The target is the TrbM protein from Pseudomonadaceae: MKLNKLLTSIWLGTLLVASVPAHAKDPCKTVLCMWGKLKGAGTVDNCDSAVSDYFDIIKKKKGKIRWSATADARQDFLDSCPAADSDKTKQINNKFGKLRG

The starting binder is: GKSEEERIKEIENEAYIAVREALEKHPDPEEIYDDAFGKIAYYVLKNASKSQLTSSMIQRTFSVVKNAHKQVIAAASQ

Computed backbone of the complex, before any changes:
Amino acid sequence: MKLNKLLTSIWLGTLLVASVPAHAKDPCKTVLCMWGKLKGAGTVDNCDSAVSDYFDIIKKKKGKIRWSATADARQDFLDSCPAADSDKTKQINNKFGKLRG
Amino acid sequence: GKSEEERIKEIENEAYIAVREALEKHPDPEEIYDDAFGKIAYYVLKNASKSQLTSSMIQRTFSVVKNAHKQVIAAASQ
């Protein structure tokens, strides 16, 4: 196989990443993990990706982080879990919604 | 290994225990729920592998803790 075919495969894979997530986000797992974080339960192995999914939500305008918009987007993500109570997602987001993580 | 139904039954049983224990510590129903939910969140996260933490199991966990809270509070106010 030629090196050009390998590079072409890498480019095609890169182009498709934007439309196919490598890690499917689970807002319900994030609510569970962030509630544990809020109550001081410590870090458990199963929460690293779920916590990152929350803190990696960042809204920017003209290269600057807009913390109010960031907090709103984080709230919307938590609230997309149908089983989570809104008072729990609000408590999480009141603490963490404007933090870098 | 255990089926999802067996795991949910165990979580339900733990939720009733957690709510009853929280009832002994807290006078306010909201504090009782918060305490119990935290205990069950910790239990589920510590006792399940990554493959066991499905979206279905997590959503059902929320539902069984909420139900246990409603049932225990209702019984205590009779």
């Amino acid at each position: 196989m030629k090196l050009n075919k390998l590079l072409t495969s890498i480019w095609l894979g890169t182009l498709l990443v934007a439309s196919v997530p490598a890690h499917a986000k689970d807002p319900c797992k994030t609510v569970l993990c962030m509630w544990g974080k809020l109550k001081g339960a410590g870090t458990v192995d199963n929460c690293d990706s779920a916590v990152s999914d929350y803190f990696d939500i960042i809204k920017k305008k003209k290269g600057k982080i807009r913390w109010s918009a960031t907090a709103d987007a984080r709230q919307d993500f938590l609230d997309s879990c149908p089983a989570a109570d809104s008072d729990k997602t609000k408590q999480i987001n009141n603490k963490f919604g404007k933090l870098r993580g | 290994g255990k089926s999802e139904e067996e795991r949910i039954k165990e979580i339900e049983n733990e939720a009733y225990i957690a709510v009853r224990e929280a009832l002994e510590k807290h006078p306010d129903p909201e504090e009782i729920y918060d305490d119990a939910f935290g205990k069950i969140a910790y239990y589920v996260l510590k006792n399940a592998s990554k493959s066991q933490l499905t979206s279905s199991m997590i959503q059902r966990t929320f539902s069984v803790v909420k139900n246990a809270h409603k049932q225990v509070i209702a019984a205590a106010s009779q």

All effects on binding described here are estimated from computed structures, and none has been tested by experiment.

## Variant 1

What happens when the binder takes the substitutions A41L, T54F and I58L together?

The modelled interface deteriorates. The changes fall in helix 2, the following loop and helix 3, respectively. Neither the starting binder nor this variant can be placed reliably on the target, so there are no contacts to explain the result. The starting binder remains the parent sequence.

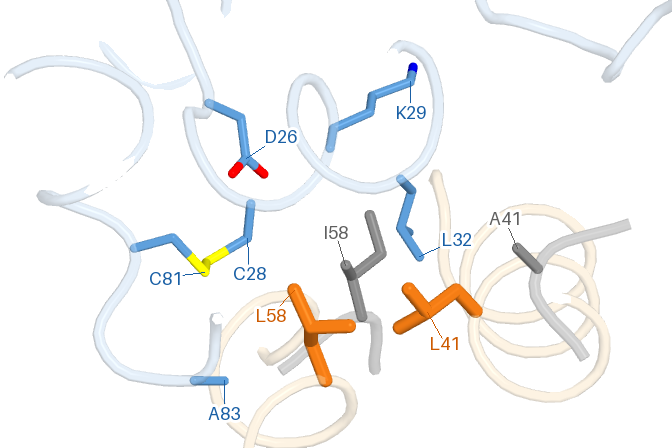
Binder substitutions I58L and A41L near target C28, K29 and L32, with old side chains gray, new ones orange and target residues blue. In every panel, a dashed line is a polar contact in that particular model; the text goes by what most predictions agree on, which may be fewer bonds.

## Variant 2

How does the binder fare with K50P in a loop, plus T61V and K66G in helix 3?

The modelled interface is essentially unchanged. Proline restricts the backbone and glycine loosens it, but the binding position is uncertain both before and after, so little can be inferred about these sites. The substitutions are not kept.

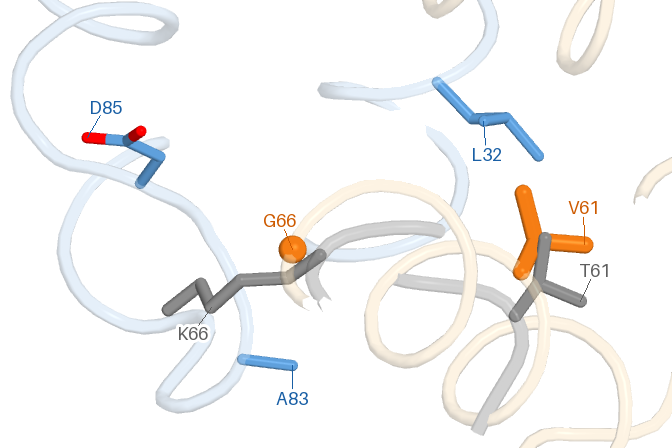
Binder K66G and T61V with target L32, A83 and D85.

## Variant 3

What does Y33D do in the binder's helix 2?

It makes the modelled interface deteriorate. A large aromatic side chain gives way to a short acidic one, though without a dependable pose for either design, the loss cannot be traced to a contact. Y33 stays.

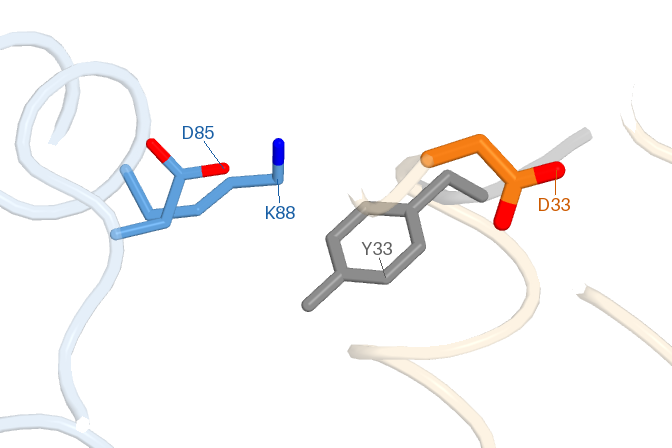
Binder Y33D with target D85 and K88.

## Variant 4

What follows from A41V alone, in helix 2 of the binder?

The modelled interface improves. Where the alanine design has no settled position, valine now rests against target L32. Its extra methyl groups plausibly supply enough nonpolar surface to seat the helix on that leucine. A41V joins the parent sequence.

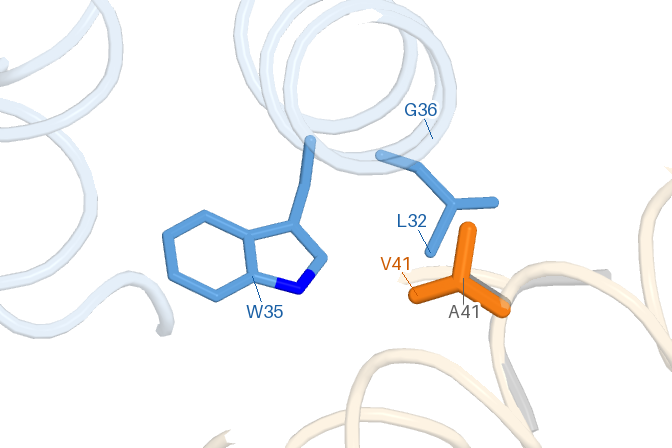
Binder A41V with target L32, W35 and G36.

## Variant 5

Does Y16T, in the binder's helix 1, make a difference?

Yes, the modelled interface improves greatly. Neither tyrosine nor threonine touches the target consistently, so the effect appears indirect. Elsewhere, binder F37 gains contact with target K88, the backbone of binder K50 loses its hydrogen bond to target N46, and binder Q59 leaves target C28 and A83. The smaller residue may let the helices settle differently, although the contacts do not establish this. Y16T is carried forward.

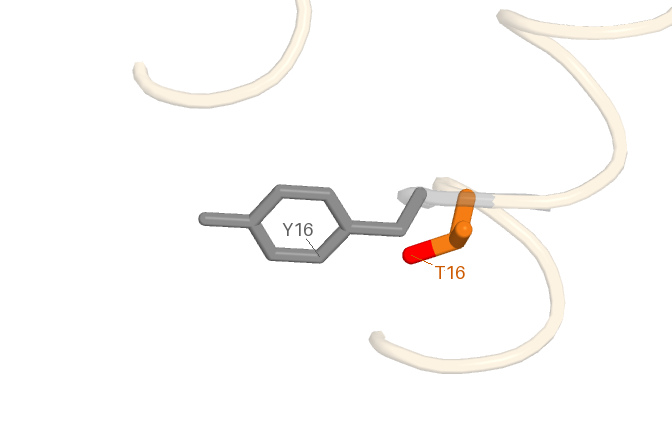
Binder Y16T, with no target residue near enough to draw.

## Variant 6

What is the effect of reversing a charge in binder helix 2 with E30R?

The modelled interface deteriorates sharply. Binder E30 lies near target D87, another negative charge, so arginine might seem a natural partner. Yet the variant loses its well-defined pose, which that local pairing does not explain. The parent sequence is retained.

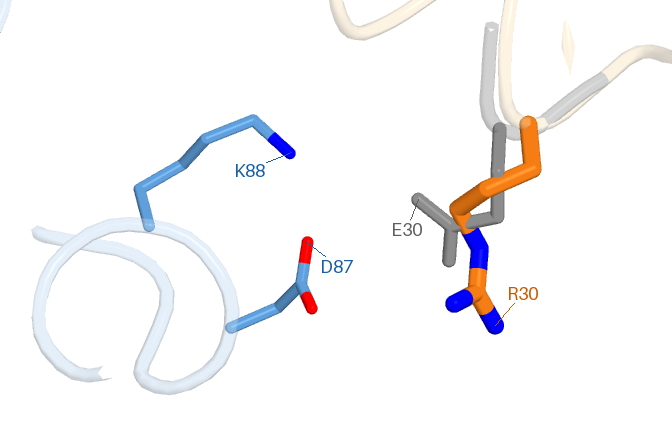
Binder E30R, overlaid on the parent's pose, with target D87 and K88.

## Variant 7

How do the binder substitutions E30Y, K50H and L53Q work out together?

A large deterioration of the modelled interface results. In the parent, E30 sits near target D87, while loop residues K50 and L53 lie against target N46, and L53 also meets target K29. The variant has no reliable placement. Making position 53 polar could spoil the loop's packing, but no single substitution can be blamed. All are dropped.

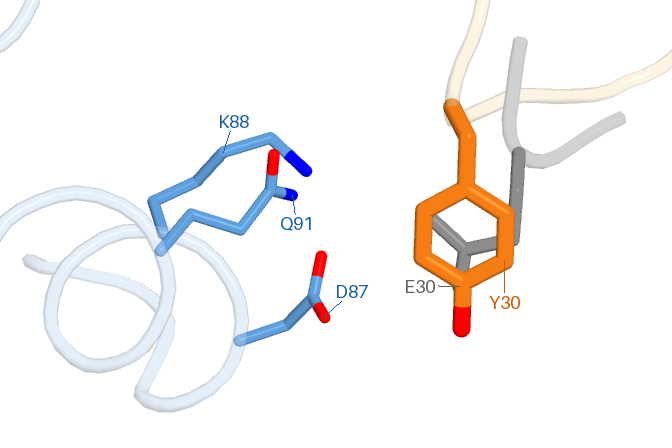
Binder E30Y, superimposed on the parent's pose, with target D87, K88 and Q91.

## Variant 8

What comes of I58M, an exchange of hydrophobic residues in binder helix 3?

The modelled interface deteriorates markedly. Methionine meets target C28, K29 and L32 just as isoleucine does, but other contacts rearrange. Binder F37 loses target K88 and binder F62 loses target C28, while binder Q59 gains target A83 and the backbone of binder L45 hydrogen-bonds to target N46. Compact, branched isoleucine may hold the helices in a better register than flexible methionine. I58 stays.

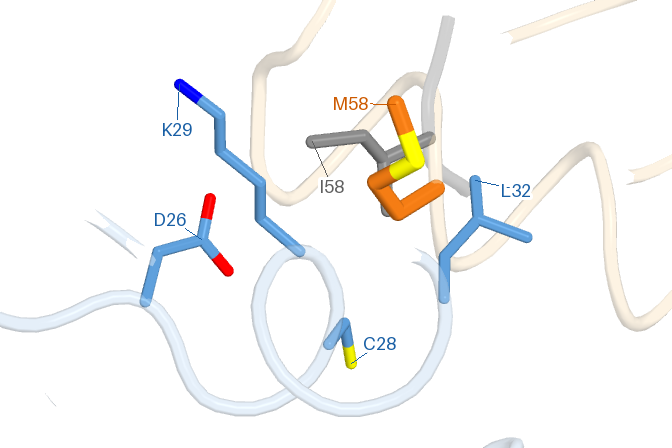
Binder I58M with target D26, C28, K29 and L32.

## Variant 9

What happens with E30D and F37L in binder helix 2, combined with M57F in helix 3?

The modelled interface improves substantially. The shorter D30 remains acidic but no longer crowds target D87, which may ease repulsion. L37 keeps phenylalanine's contacts with target W35 and K88, and position 57 has no persistent target contact in either form. Binder D34 now packs against target K88 and binder Q59 against target C28 and C81, though binder F62 loses target C28. The credit cannot be divided, and all three substitutions enter the parent sequence.

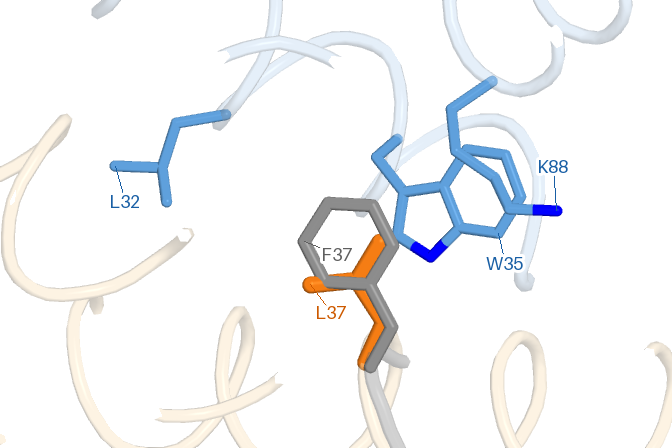
Binder F37L with target L32, W35 and K88.

## Variant 10

Does moving a side chain's branch point matter, as in L45I in binder helix 2?

It does: the modelled interface deteriorates. Both isomers touch target L32, V44 and C47, and the variant even adds hydrogen bonds from the backbone of binder I45 and A48 to target N46. The contacts alone do not explain the loss; leucine may fit more closely or support the helix better. L45 is retained.

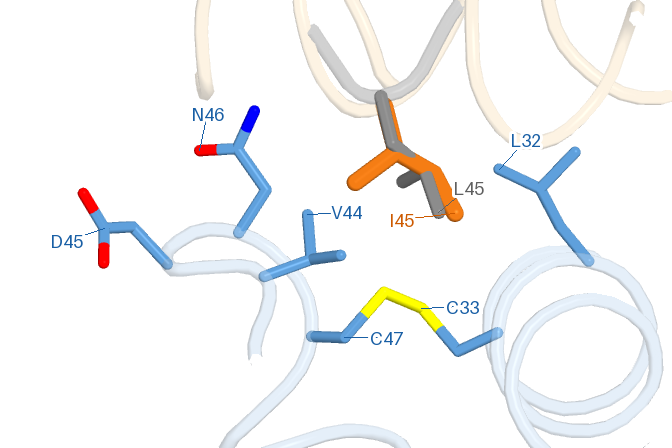
Binder L45I with target L32, V44, N46 and C47.

## Variant 11

How does the design respond to F62I in binder helix 3?

Its modelled interface deteriorates severely. F62 spreads across a nonpolar patch formed by target V31, L32, C81, A83 and A84, whereas the isoleucine variant has no dependable pose. The broad ring probably spans a surface that a smaller, branched side chain cannot cover. The parent keeps F62.

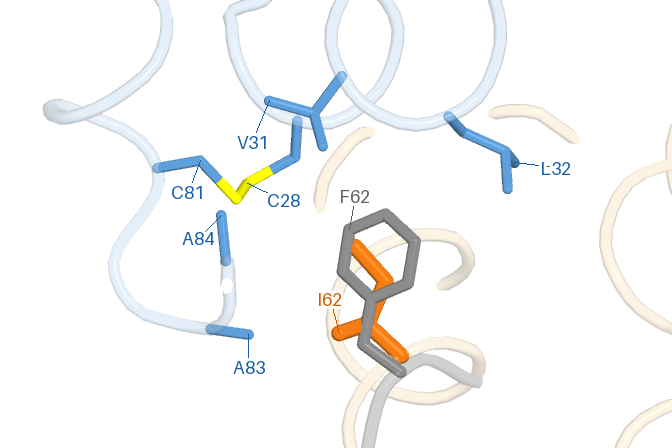
Binder F62I with target V31, L32, C81, A83 and A84.

## Variant 12

What do R7M in helix 1, A48Y in a loop and T61V in helix 3 do for the binder?

They leave the modelled interface about where it was. Positions 7 and 61 make no lasting target contact before or after. Binder A48 only grazes target N46, while Y48 hydrogen-bonds to it through the backbone, and binder L53 loses target K29. These changes may offset one another or simply matter little. The parent sequence stands.

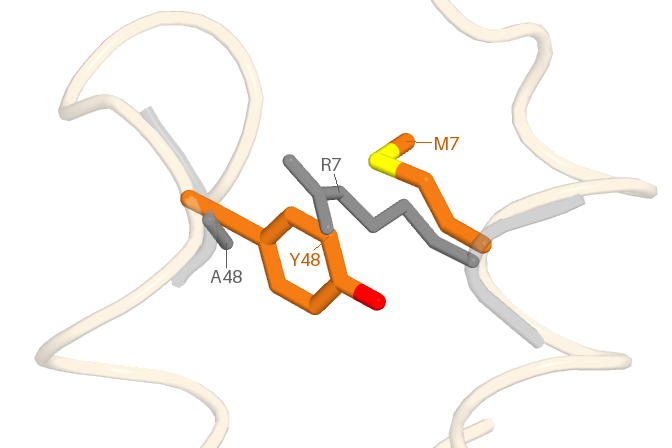
Binder A48Y and R7M, with no target residue close enough to show.

## Variant 13

What results when the binder combines D34S, V41A and K50D?

The modelled interface deteriorates greatly, and the pose becomes uncertain. In the parent, D34 lies against target W35 and K88, forms a salt bridge with that lysine and hydrogen-bonds to target Q91. Binder V41 covers target L32 and W35, and binder K50 touches target N46. Serine cannot make the salt bridge and alanine undoes an earlier gain, so both are plausible causes, though neither is isolated here. None is kept.

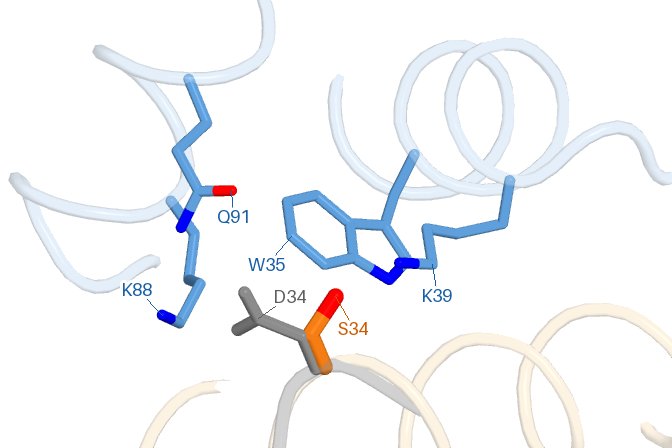
Binder D34S, overlaid on the parent's pose, with target W35, K88 and Q91.

## Variant 14

What about D28S, in the loop before the binder's helix 2?

The modelled interface deteriorates steeply. Neither aspartate nor serine makes steady contact with the target, so the contacts offer no explanation. Aspartate might help organize the loop or the start of the helix, but that is conjecture. D28 stays.

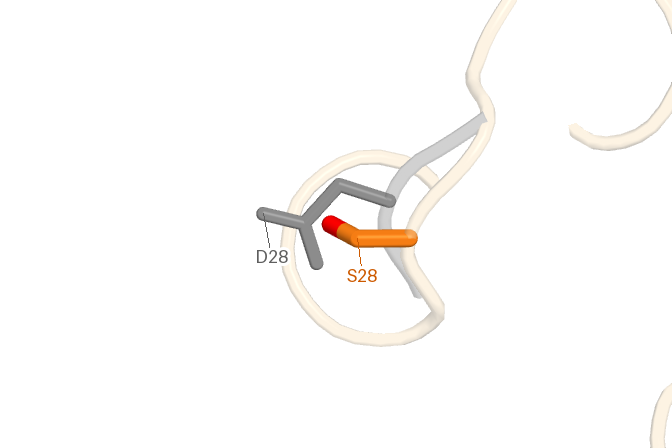
Binder D28S, with no target residue within drawing range.

## Variant 15

How does the binder do with V41L, K50I and Q59R?

There is a large deterioration in the modelled interface, along with a different pose. Binder residue 41 trades target W35 for K29 while keeping L32, and binder residue 50 moves from target N46 to W35, D87 and K88. Whereas Q59 nestles against target C28, C81, P82 and A83, R59 hydrogen-bonds to the backbone of target A41. The new side chains together seem to suit the original arrangement poorly, and they are discarded.

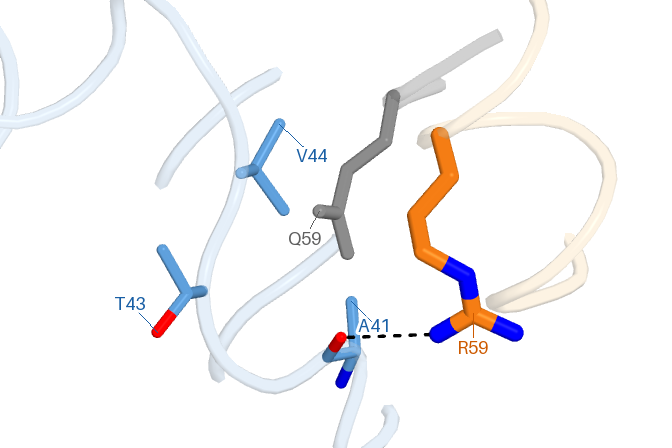
Binder Q59R with target A41, T43 and V44, the parent laid onto the variant's pose.

## Variant 16

What does removing a side chain from binder helix 2 with Y33G bring about?

The modelled interface deteriorates strongly. Tyrosine lies against target K88, while glycine holds no steady contact. The pose shifts, and packing is lost between binder D34 and target K88, binder V41 and target W35, and binder Q59 and target C81. The ring may brace the lysine's hydrocarbon stem, and glycine may also loosen the helix. Y33 is retained.

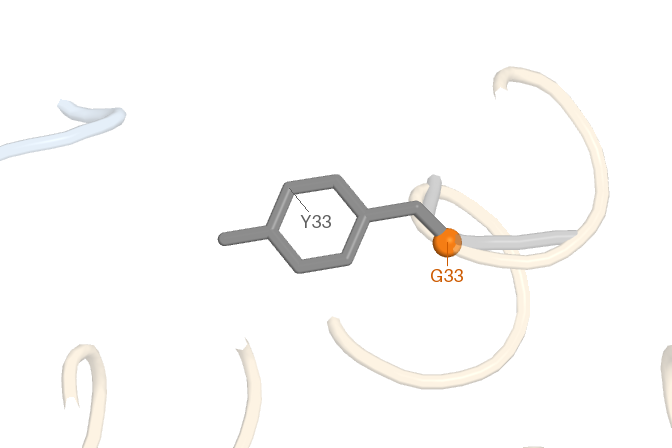
Binder Y33G, with the parent laid onto the variant's pose and no target residue near enough to draw.

## Variant 17

What happens when D34F puts an aromatic ring in binder helix 2?

The modelled interface deteriorates drastically, leaving no trustworthy pose. Although target W35 is an aromatic neighbor, phenylalanine can reproduce neither the salt bridge to target K88 nor the hydrogen bond to target Q91. Together with the variant containing D34S, this suggests that the site favors a carboxylate. D34 stays.

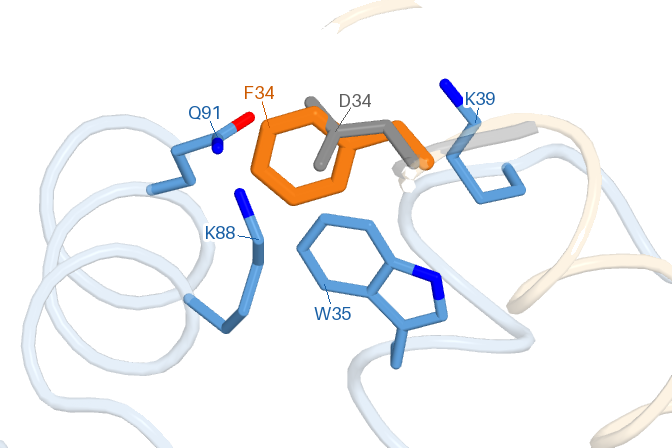
Binder D34F, superimposed on the parent's pose, with target W35, K39, K88 and Q91.

## Variant 18

How do L45M in binder helix 2 and A48T and L53F in the next loop play out?

The modelled interface deteriorates by a wide margin. M45 keeps target V44 and C47 but exchanges target L32 for A41. T48 turns a glancing contact with target N46 into a backbone hydrogen bond, and F53 reaches target L32 and C33 as well as K29 and N46. Meanwhile, binder Q59 loses target C81 and P82. A bulkier loop may pull helix 3 out of place, but the individual effects cannot be separated. The parent is unchanged.

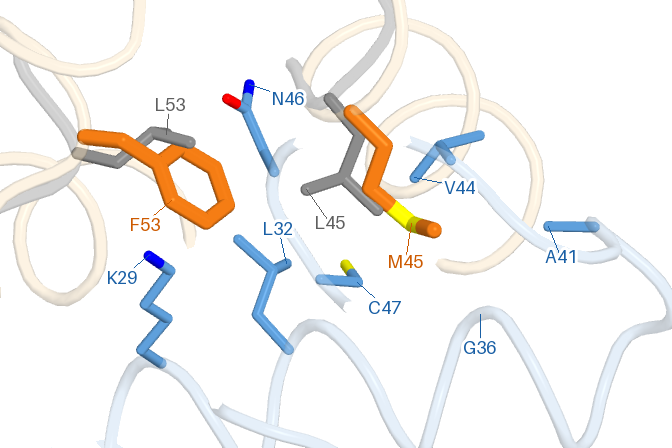
Binder L45M and L53F with target K29, L32, A41, V44, N46 and C47.

## What the predictions favor

The best design carries Y16T, E30D, F37L, A41V and M57F, and its modelled interface is greatly improved over the start: GKSEEERIKEIENEATIAVREALEKHPDPDEIYDDALGKIVYYVLKNASKSQLTSSFIQRTFSVVKNAHKQVIAAASQ

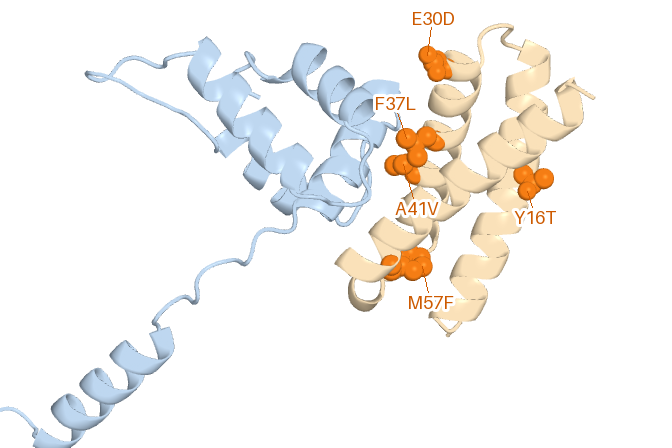
The final complex, with the target pale blue, the binder pale orange and side chains that differ from the start as orange spheres.

The predictions favor a nonpolar face on binder helices 2 and 3 that surrounds target L32. Shape matters as well as hydrophobicity: valine is preferred to alanine at binder position 41, leucine to isoleucine at 45, isoleucine to methionine at 58, and phenylalanine to isoleucine at 62.

Beside this core, target K88 is best met by an aromatic Y33 and an acidic D34 on the binder, with L37 lying against both that lysine and target W35. Binder Q59 covers target C28 and C81 through A83, and binder K50 and L53 rest on target N46. Binder Y42 touches target A41, and binder K66 pairs with target D85. The separate contributions of L37 and these rim residues are not isolated.

Away from direct contact, the models favor threonine at binder position 16 and aspartate at 28, and the best design keeps a short acid at 30. They argue against arginine at 30, stripping the ring from 33 or 62, and replacing the acid at 34. Extra backbone hydrogen bonds to target N46 accompany no improvement, so the predictions favor preserving the close fit around target L32 and the charge pairing at target K88 over adding such bonds.